How can an antibody grip a mostly helical surface where greasy methionine, valine and alanine side chains lie among charged arginines and glutamates? It has to cover the nonpolar patches without leaving buried charges unpaired. That is the problem posed by this site on a DUF2384 domain-containing protein from Pseudomonas.

The target sequence is: MDSKQNHGQESMAVELIQRQAELVFGNKAKADHWLSQPTVEAGDCSRLQMAHSRVGYEAVKAELDRLGHGFAC

The starting antibody Fv is: VH: QVQLVQSGAEVKKPGASVKVSCKASGYTSTRDVVNWMRQAPGQGLEWMGWIYPAFGSTTYADKFQGRVTFTLDTSISTAYMELSRLRSDDTAVYYCARFDDSEEPKSPYWGQGTLVTVSS VL: DVVMTQSPLSLPVTLGQPASISCRSSQSLSQNSLFNDYHWYLQKPGQSPQLLIYLASNRYSGVPDRFSGSGSGTDFTLKISRVEAEDVGVYYCMQGFGSLETFGQGTKLEIK

Computed backbone of the complex, before any changes:
């Protein structure tokens, strides 16, 4: 029972970021595109790649929090 | 090879501000994270916050929120920490530490420390 | 907020004997259970802190194998199998949780 957690191939952090982006953009395809685009500022790493570390996750989450500021839901 | 060199010791009066610099050499990273810590005389380490320049993202520990600002000048690889409205209990050695967020281990690169003394 | 509690705070040890330092996090939220962000630092007298152990159990480059780390969840431990004179200093645990990083109070290791 207890061994099924904390694991999976997909990080819980990445899943949370994907869900937050879907809410912010209102469209799964647009959210997925935005998360997967290479960024020059981060050496061509995508936001999804950067969300695999604690600090990267928090940085992406903060960016989505700012973008969601102007959206109703 | 990697070296973080901080600005020299400072003496300040209560109410003033101080700006400590942290210049990196031998180190380049687009996923660089800069941590700031301080250590009052005879006390333990205290985390002040971090800046993640690739996102323009900063986090400040609650105790310092509203008094501290982190910035980075990428053209000279230099991070800055500015602490305002100084009090005598802000007397401490201030440290920067940097790491590449894309790698393990998180890098242990620390500056040599900057003593800031706040006295009348 | 996260509070990191180290034990003991003072650790006098005879040369060649083992030493053990424990650290406990007060964190009750499991938001970041997939990030094992626990570290150990040593601050030798007059020096900046240096990394010893990262992610609970991995020795940093150049750290002697007499240092080992273990633990998970809220409890983790640093062990030194045979204390040497160069091991004197203050040991800090540190946890990253969410956007925060928190140091323990420090353990002063000294040779008696």
């Amino acid at each position: 029972m207890d061994s099924k957690q904390n694991h999976g191939q997909e990080s819980m952090a990445v899943e949370l970021i994907q869900r937050q982006a879907e809410l912010v953009f209102g469209n799964k395809a647009k959210a997925d595109h935005w998360l997967s685009q290479p960024t020059v500022e981060a050496g061509d790493c995508s936001r999804l790649q950067m969300a695999h570390s604690r600090v990267g996750y928090e940085a992406v989450k903060a960016e989505l929090d700012r973008l969601g500021h102007g959206f109703a839901c | 090879q990697v070296q973080l060199v901080q600005s020299g010791a400072e003496v300040k009066k209560p109410g003033a501000s101080v700006k400590v610099s942290c210049k990196a050499s031998g180190y380049t990273s687009t996923r660089d994270v800069v941590n700031w810590m301080r250590q009052a005389p005879g006390q333990g380490l205290e985390w002040m916050g971090w800046i993640y320049p690739a996102f323009g993202s900063t986090t400040y520990a609650d105790k310092f929120q509203g008094r501290v600002t982190f910035t980075l000048d990428t053209s000279i690889s230099t991070a800055y920490m500015e602490l305002s409205r100084l009090r005598s209990d802000d007397t401490a050695v201030y440290y920067c530490a940097r790491f590449d967020d894309s790698e393990e281990p998180k890098s242990p690169y620390w500056g040599q420390g900057t003593l800031v003394t706040v006295s009348s | 907020d996260v509070v990191m509690t180290q034990s003991p705070l003072s650790l006098p040890v005879t040369l060649g004997q083992p030493a053990s330092i424990s650290c406990r996090s007060s964190q009750s939220l499991s938001q970041n259970s997939l990030f094992n962000d626990y570290h150990w630092y040593l601050q030798k007298p007059g020096q900046s802190p240096q990394l010893l152990i990262y992610l609970a159990s991995n020795r940093y480059s150049g750290v002697p194998d007499r240092f080992s780390g273990s633990g998970s969840g809220t409890d983790f431990t640093l062990k030194i199998s045979r204390v040497e004179a160069e091991d004197v200093g203050v040991y800090y645990c540190m946890q990253g949780f969410g956007s925060l990083e928190t140091f323990g109070q420090g353990t002063k290791l000294e040779i008696k």

Every verdict on binding here comes from a computed assessment of a modelled interface, so neither structures nor outcomes are measured. The prefixes H: and L: mark the antibody's heavy and light chains, each numbered sequentially, and unprefixed residues belong to the target. Each design is made from the best so far, the incumbent, and compared with it.

What does H:R31L do, given that H:Arg31 in CDR-H1 rests against Ala42 and Met50? Predicted affinity falls. The leucine finds no lasting contact, and H:Asp101 loses its hydrogen bonds to Ser53 and the Gly56 backbone, although CDR-H2 gains some packing. Arginine's long side chain probably reaches a surface that leucine cannot.

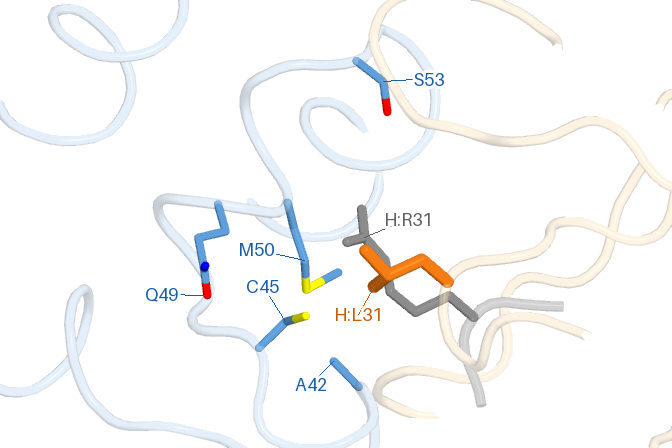
H:R31L is shown near Ala42 and Met50, with the old side chain gray, the new one orange and target residues blue. Here and below, any dashes link polar atoms that lie close in one sampled model; a bond that most other predictions lack is treated as absent in the text.

What if H:R31P replaces that same arginine, while H:S57F enlarges a CDR-H2 serine that only grazes Ala59? The predicted loss is large, and the antibody cannot be placed reliably on the target. Proline may distort its loop or phenylalanine may crowd the target helix, but the effects cannot be separated.

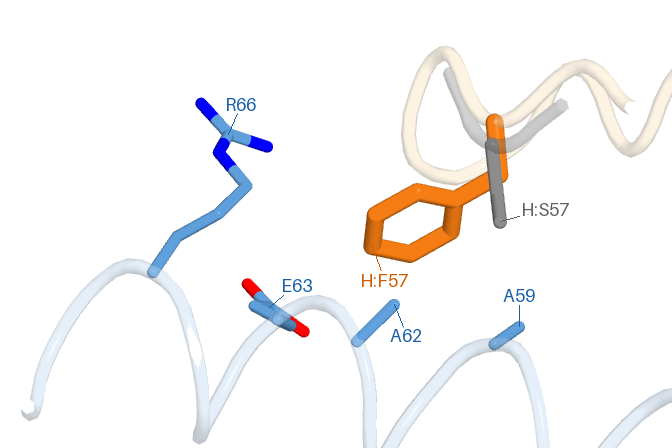
H:S57F is shown with Ala59, Ala62, Glu63 and Arg66.

In CDR-H3, H:Asp101 hydrogen-bonds to Ser53 and the Gly56 backbone, while L:Phe35 in CDR-L1 nestles among Ala13, His52, Ser53, Arg54 and Tyr57. How does H:D101T with L:F35Y fare? Predicted affinity falls sharply, leaving no trustworthy model of the complex. Threonine may be a poor substitute for the carboxylate, or tyrosine's hydroxyl may not fit the ring's niche.

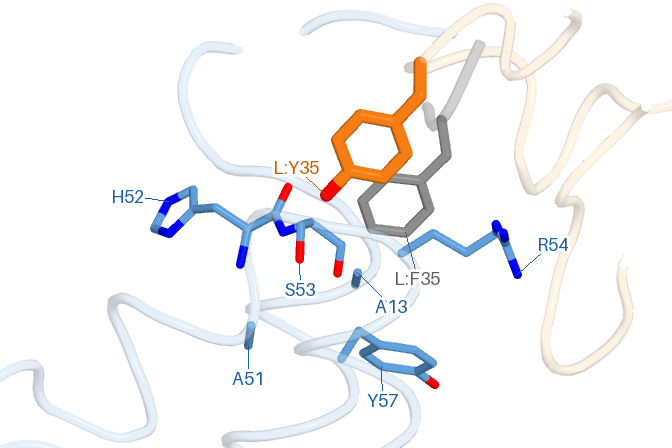
H:D101T's companion, L:F35Y, is overlaid on the incumbent's pose near Ala13, His52 and Tyr57.

Suppose that ring becomes aliphatic through L:F35I, and H:S57D puts a charge where serine brushes Ala59: what follows? A large predicted loss, with the binding geometry uncertain. Branched isoleucine plausibly fills the niche less well than a flat ring, though the aspartate could also be responsible.

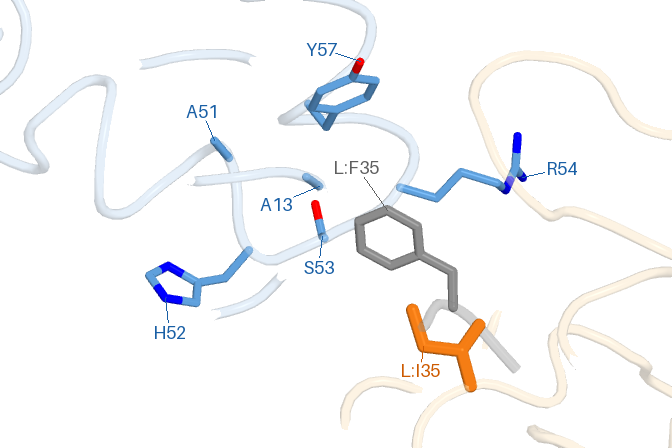
L:F35I is overlaid on the incumbent's pose among Ala13, His52, Arg54 and Tyr57.

H:Thr30 in CDR-H1 touches Ala42 and hydrogen-bonds to the Gly43 backbone, and the backbone of L:Gly98 in CDR-L3 bonds to Arg54. What comes of H:T30V with L:G98F? Predicted affinity drops steeply, and no dependable arrangement emerges. Valine removes a hydroxyl, while phenylalanine adds bulk and restricts the backbone, perhaps disturbing the loop beside Arg54. Neither mutation is tested alone.

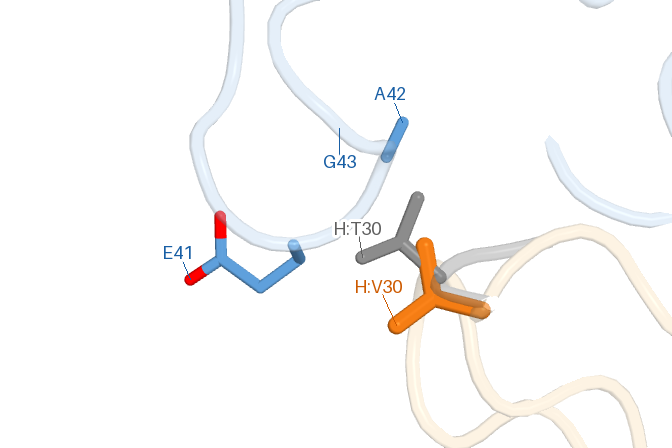
H:T30V appears beside Glu41, Ala42 and Gly43.

How does L:L34P change things, when L:Leu34 in CDR-L1 touches only Met12? It brings a predicted gain, and this design becomes the incumbent. L:Pro34 lies against Met12, Ala13, Leu16 and Tyr57; elsewhere, H:Phe55 gains packing with Glu63, as does L:Glu101 with Arg54. The compact ring seems to suit this largely nonpolar patch and may also steady the loop.

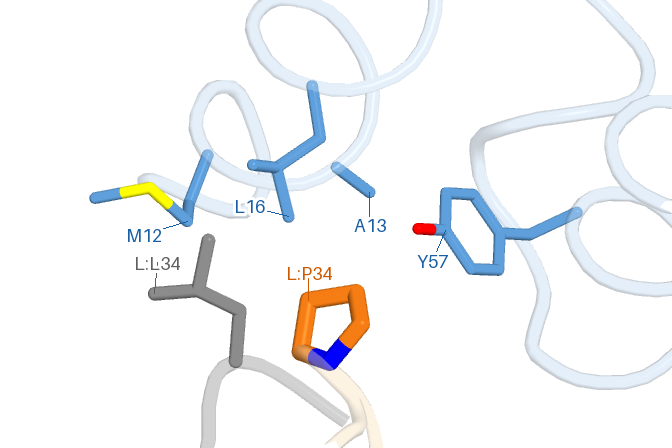
L:L34P is shown with Met12, Ala13, Leu16 and Tyr57, the earlier binder overlaid on the new pose.

H:Tyr52 in CDR-H2 covers Met50, Val55 and Ala59, whereas L:Ser33 in CDR-L1 scarcely meets Glu58. What is expected of H:Y52T with L:S33D? The result is a large predicted loss. Threonine only skims Val55 and the aspartate holds no stable contact, while new CDR-H3 contacts with Ser53 and Val55 fail to compensate. Lost aromatic cover is a likely cause, although repulsion between the aspartate and Glu58 may contribute.

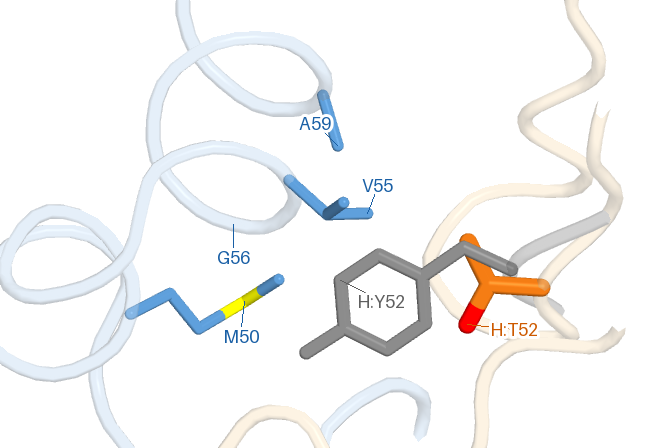
H:Y52T is drawn with Met50, Val55, Gly56 and Ala59.

What happens when H:F55V and L:F35L replace both the CDR-H2 ring touching Glu41, Arg47, Met50 and Glu63 and the CDR-L1 ring beside His52 and Tyr57? Predicted affinity falls a long way, with no reliable placement from which to read contacts. Both side chains shrink, so lost packing is plausible on either side.

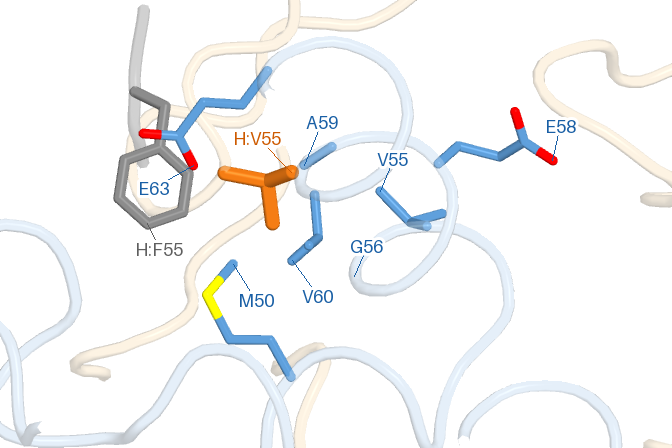
H:F55V is overlaid on the incumbent's pose near Met50, Ala59 and Glu63.

H:Trp50 in CDR-H2 leans on Val55, and L:Pro34 occupies the patch around Met12 and Leu16. Where do H:W50V and L:P34Y lead? They give a heavy predicted loss and an unresolved binding mode. Valine may be too short to cover Val55, or tyrosine too large for the proline's seat.

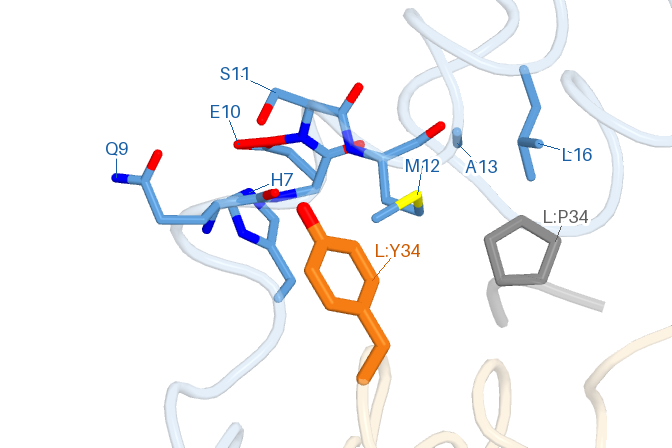
L:P34Y is overlaid on the incumbent's pose near Gln9, Met12, Ala13 and Leu16.

What about H:E104G with L:G96A, where the CDR-H3 glutamate has no persistent contact and the CDR-L3 glycine just reaches Arg54? Predicted affinity is essentially unchanged, so the incumbent stays. L:Ala96 now presses against Arg54, H:Trp50 reaches Glu58 and H:Phe55 meets Thr39, but L:Asp37 loses its packing and salt bridge with Arg54. These changes may roughly cancel.

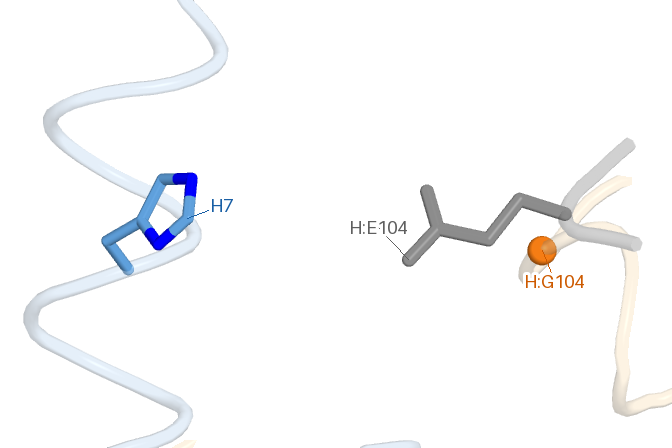
H:E104G is shown with the target's His7.

L:Asp37 in CDR-L1 forms that salt bridge in the incumbent, and L:Ser99 in CDR-L3 sits against Glu58. How do L:D37E and L:S99A compare? Predicted affinity rises, and both mutations join L:L34P in the incumbent. Glutamate keeps the bridge and alanine keeps the Glu58 contact. Meanwhile H:Trp50 gains Glu58, H:Tyr52 gains Gly56, and the L:Asn36 backbone hydrogen-bonds to Gln9. The longer acid may let the chains settle more comfortably, but the credit belongs to the pair.

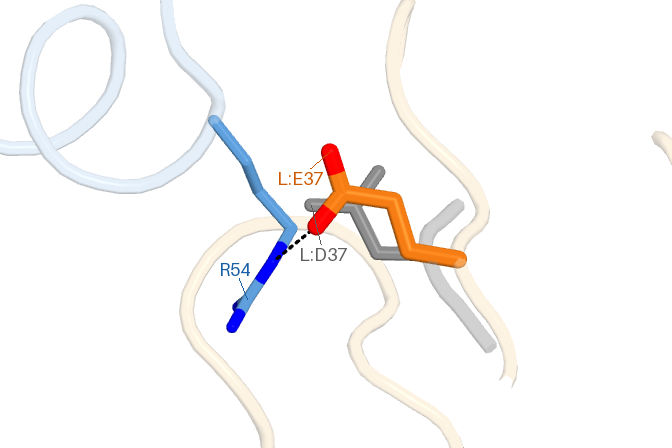
L:D37E is drawn beside Arg54.

H:Arg31 now contacts Met50, and H:Tyr52 spans Met50, Val55, Gly56 and Ala59. What is the effect of H:R31P with H:Y52F? A large predicted loss follows. Proline touches Ala42 instead of Met50, and phenylalanine gives up Val55. Although H:Phe55 picks up Ala59, H:Thr30 loses Glu41 and H:Ala54 loses Met50. A reshaped CDR-H1 could explain this, as could the missing tyrosine hydroxyl.

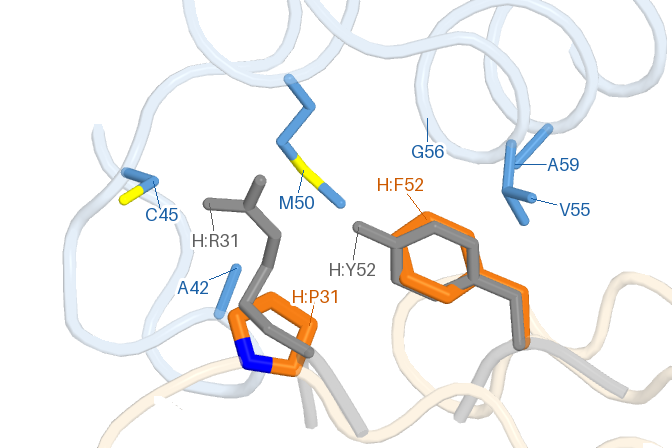
H:R31P and H:Y52F appear with Ala42, Met50, Val55 and Ala59.

How does H:F55L fare alone, replacing a ring that contacts Glu41, Ala42, Arg47, Met50 and Glu63? Predicted affinity holds about level, and the incumbent keeps its phenylalanine. Leucine settles against Met50, Ala59 and Val60. CDR-H1 gains packing on Gly43 and Cys45 but loses its hydrogen bond to Glu41, and H:Tyr52 and H:Ala54 release Met50. A sizeable nonpolar side chain apparently suffices here.

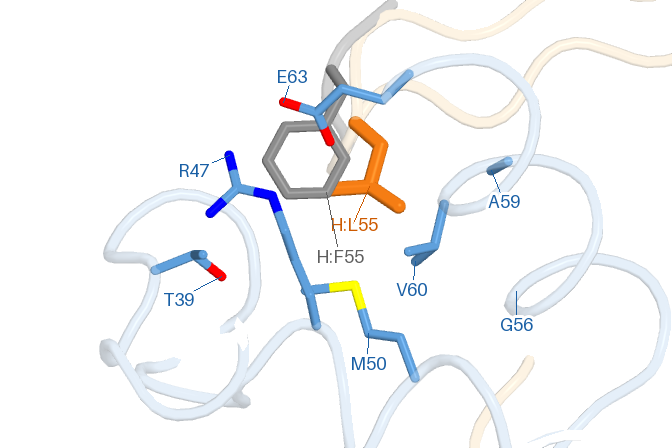
H:F55L is shown among Arg47, Met50, Ala59, Val60 and Glu63.

H:Thr30 touches Glu41 and hydrogen-bonds to the backbones of Glu41 and Gly43, while L:Asn36 in CDR-L1 bonds to Gln9 through its own backbone. What do H:T30P and L:N36V produce? The pair yields a predicted gain and is carried forward. Proline trades the hydrogen bonds for packing along Glu41, Ala42 and Gly43, and H:Arg31 adds Cys45. Valine keeps the Gln9 bond, which needs no particular side chain. A snugger fit to the target loop may be the reason, though neither mutation is isolated.

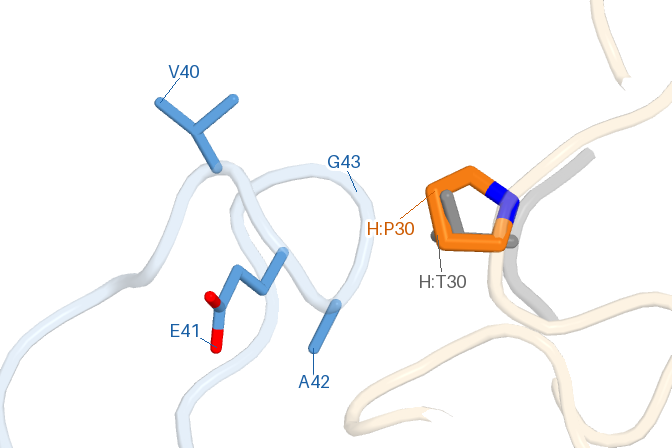
H:T30P is drawn with Val40, Glu41, Ala42 and Gly43.

What does H:Y52W do in place of the tyrosine lying over Met50, Val55, Gly56 and Ala59? Predicted affinity falls sharply. Tryptophan touches the same residues, while H:Ala54 swaps Met50 for Glu41 and H:Phe55 loses Glu41. These small shifts hardly explain so large a loss; the bigger ring may strain its surroundings.

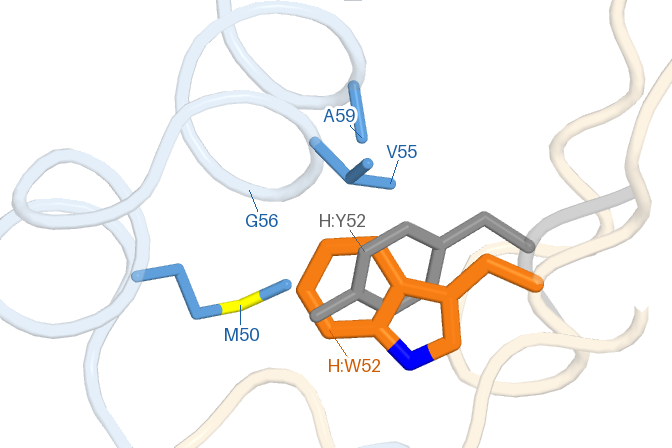
H:Y52W appears with Met50, Val55, Gly56 and Ala59.

The best design overall carries H:T30P, L:L34P, L:N36V, L:D37E and L:S99A, a large predicted gain over the start. Its sequence is: VH: QVQLVQSGAEVKKPGASVKVSCKASGYTSPRDVVNWMRQAPGQGLEWMGWIYPAFGSTTYADKFQGRVTFTLDTSISTAYMELSRLRSDDTAVYYCARFDDSEEPKSPYWGQGTLVTVSS VL: DVVMTQSPLSLPVTLGQPASISCRSSQSLSQNSPFVEYHWYLQKPGQSPQLLIYLASNRYSGVPDRFSGSGSGTDFTLKISRVEAEDVGVYYCMQGFGALETFGQGTKLEIK

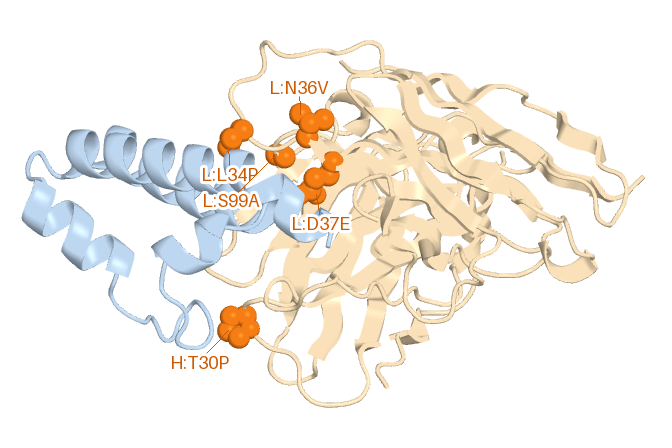
The whole final complex shows the target in pale blue, the binder in pale orange and side chains that differ from the start as orange spheres.

What, then, does this target want? On the heavy chain, the predictions favor fitted nonpolar cover over Met50, Val55 and Ala59, supplied by H:Trp50, H:Tyr52 and either phenylalanine or leucine at H:55. They also favor keeping the reach of H:Arg31 and the hydrogen bonds of H:Asp101. H:Pro30 lines the target loop around Ala42, though its predicted benefit is seen only together with L:Val36.

On the light chain, they favor compact L:Pro34 against Met12 and Leu16, with the L:Phe35 ring beside His52 and Tyr57. Arg54 is met by the acids L:Glu37 and L:Glu101 and by the L:Gly98 backbone, while small L:Ala99 sits against Glu58.

The clearest things to avoid are leucine at H:31 and tryptophan at H:52, each a predicted loss by itself. Proline at H:31, smaller residues at H:52, and replacements for H:Trp50, H:Asp101, L:Phe35 or L:Gly98 also look risky, although that evidence comes only from paired mutations.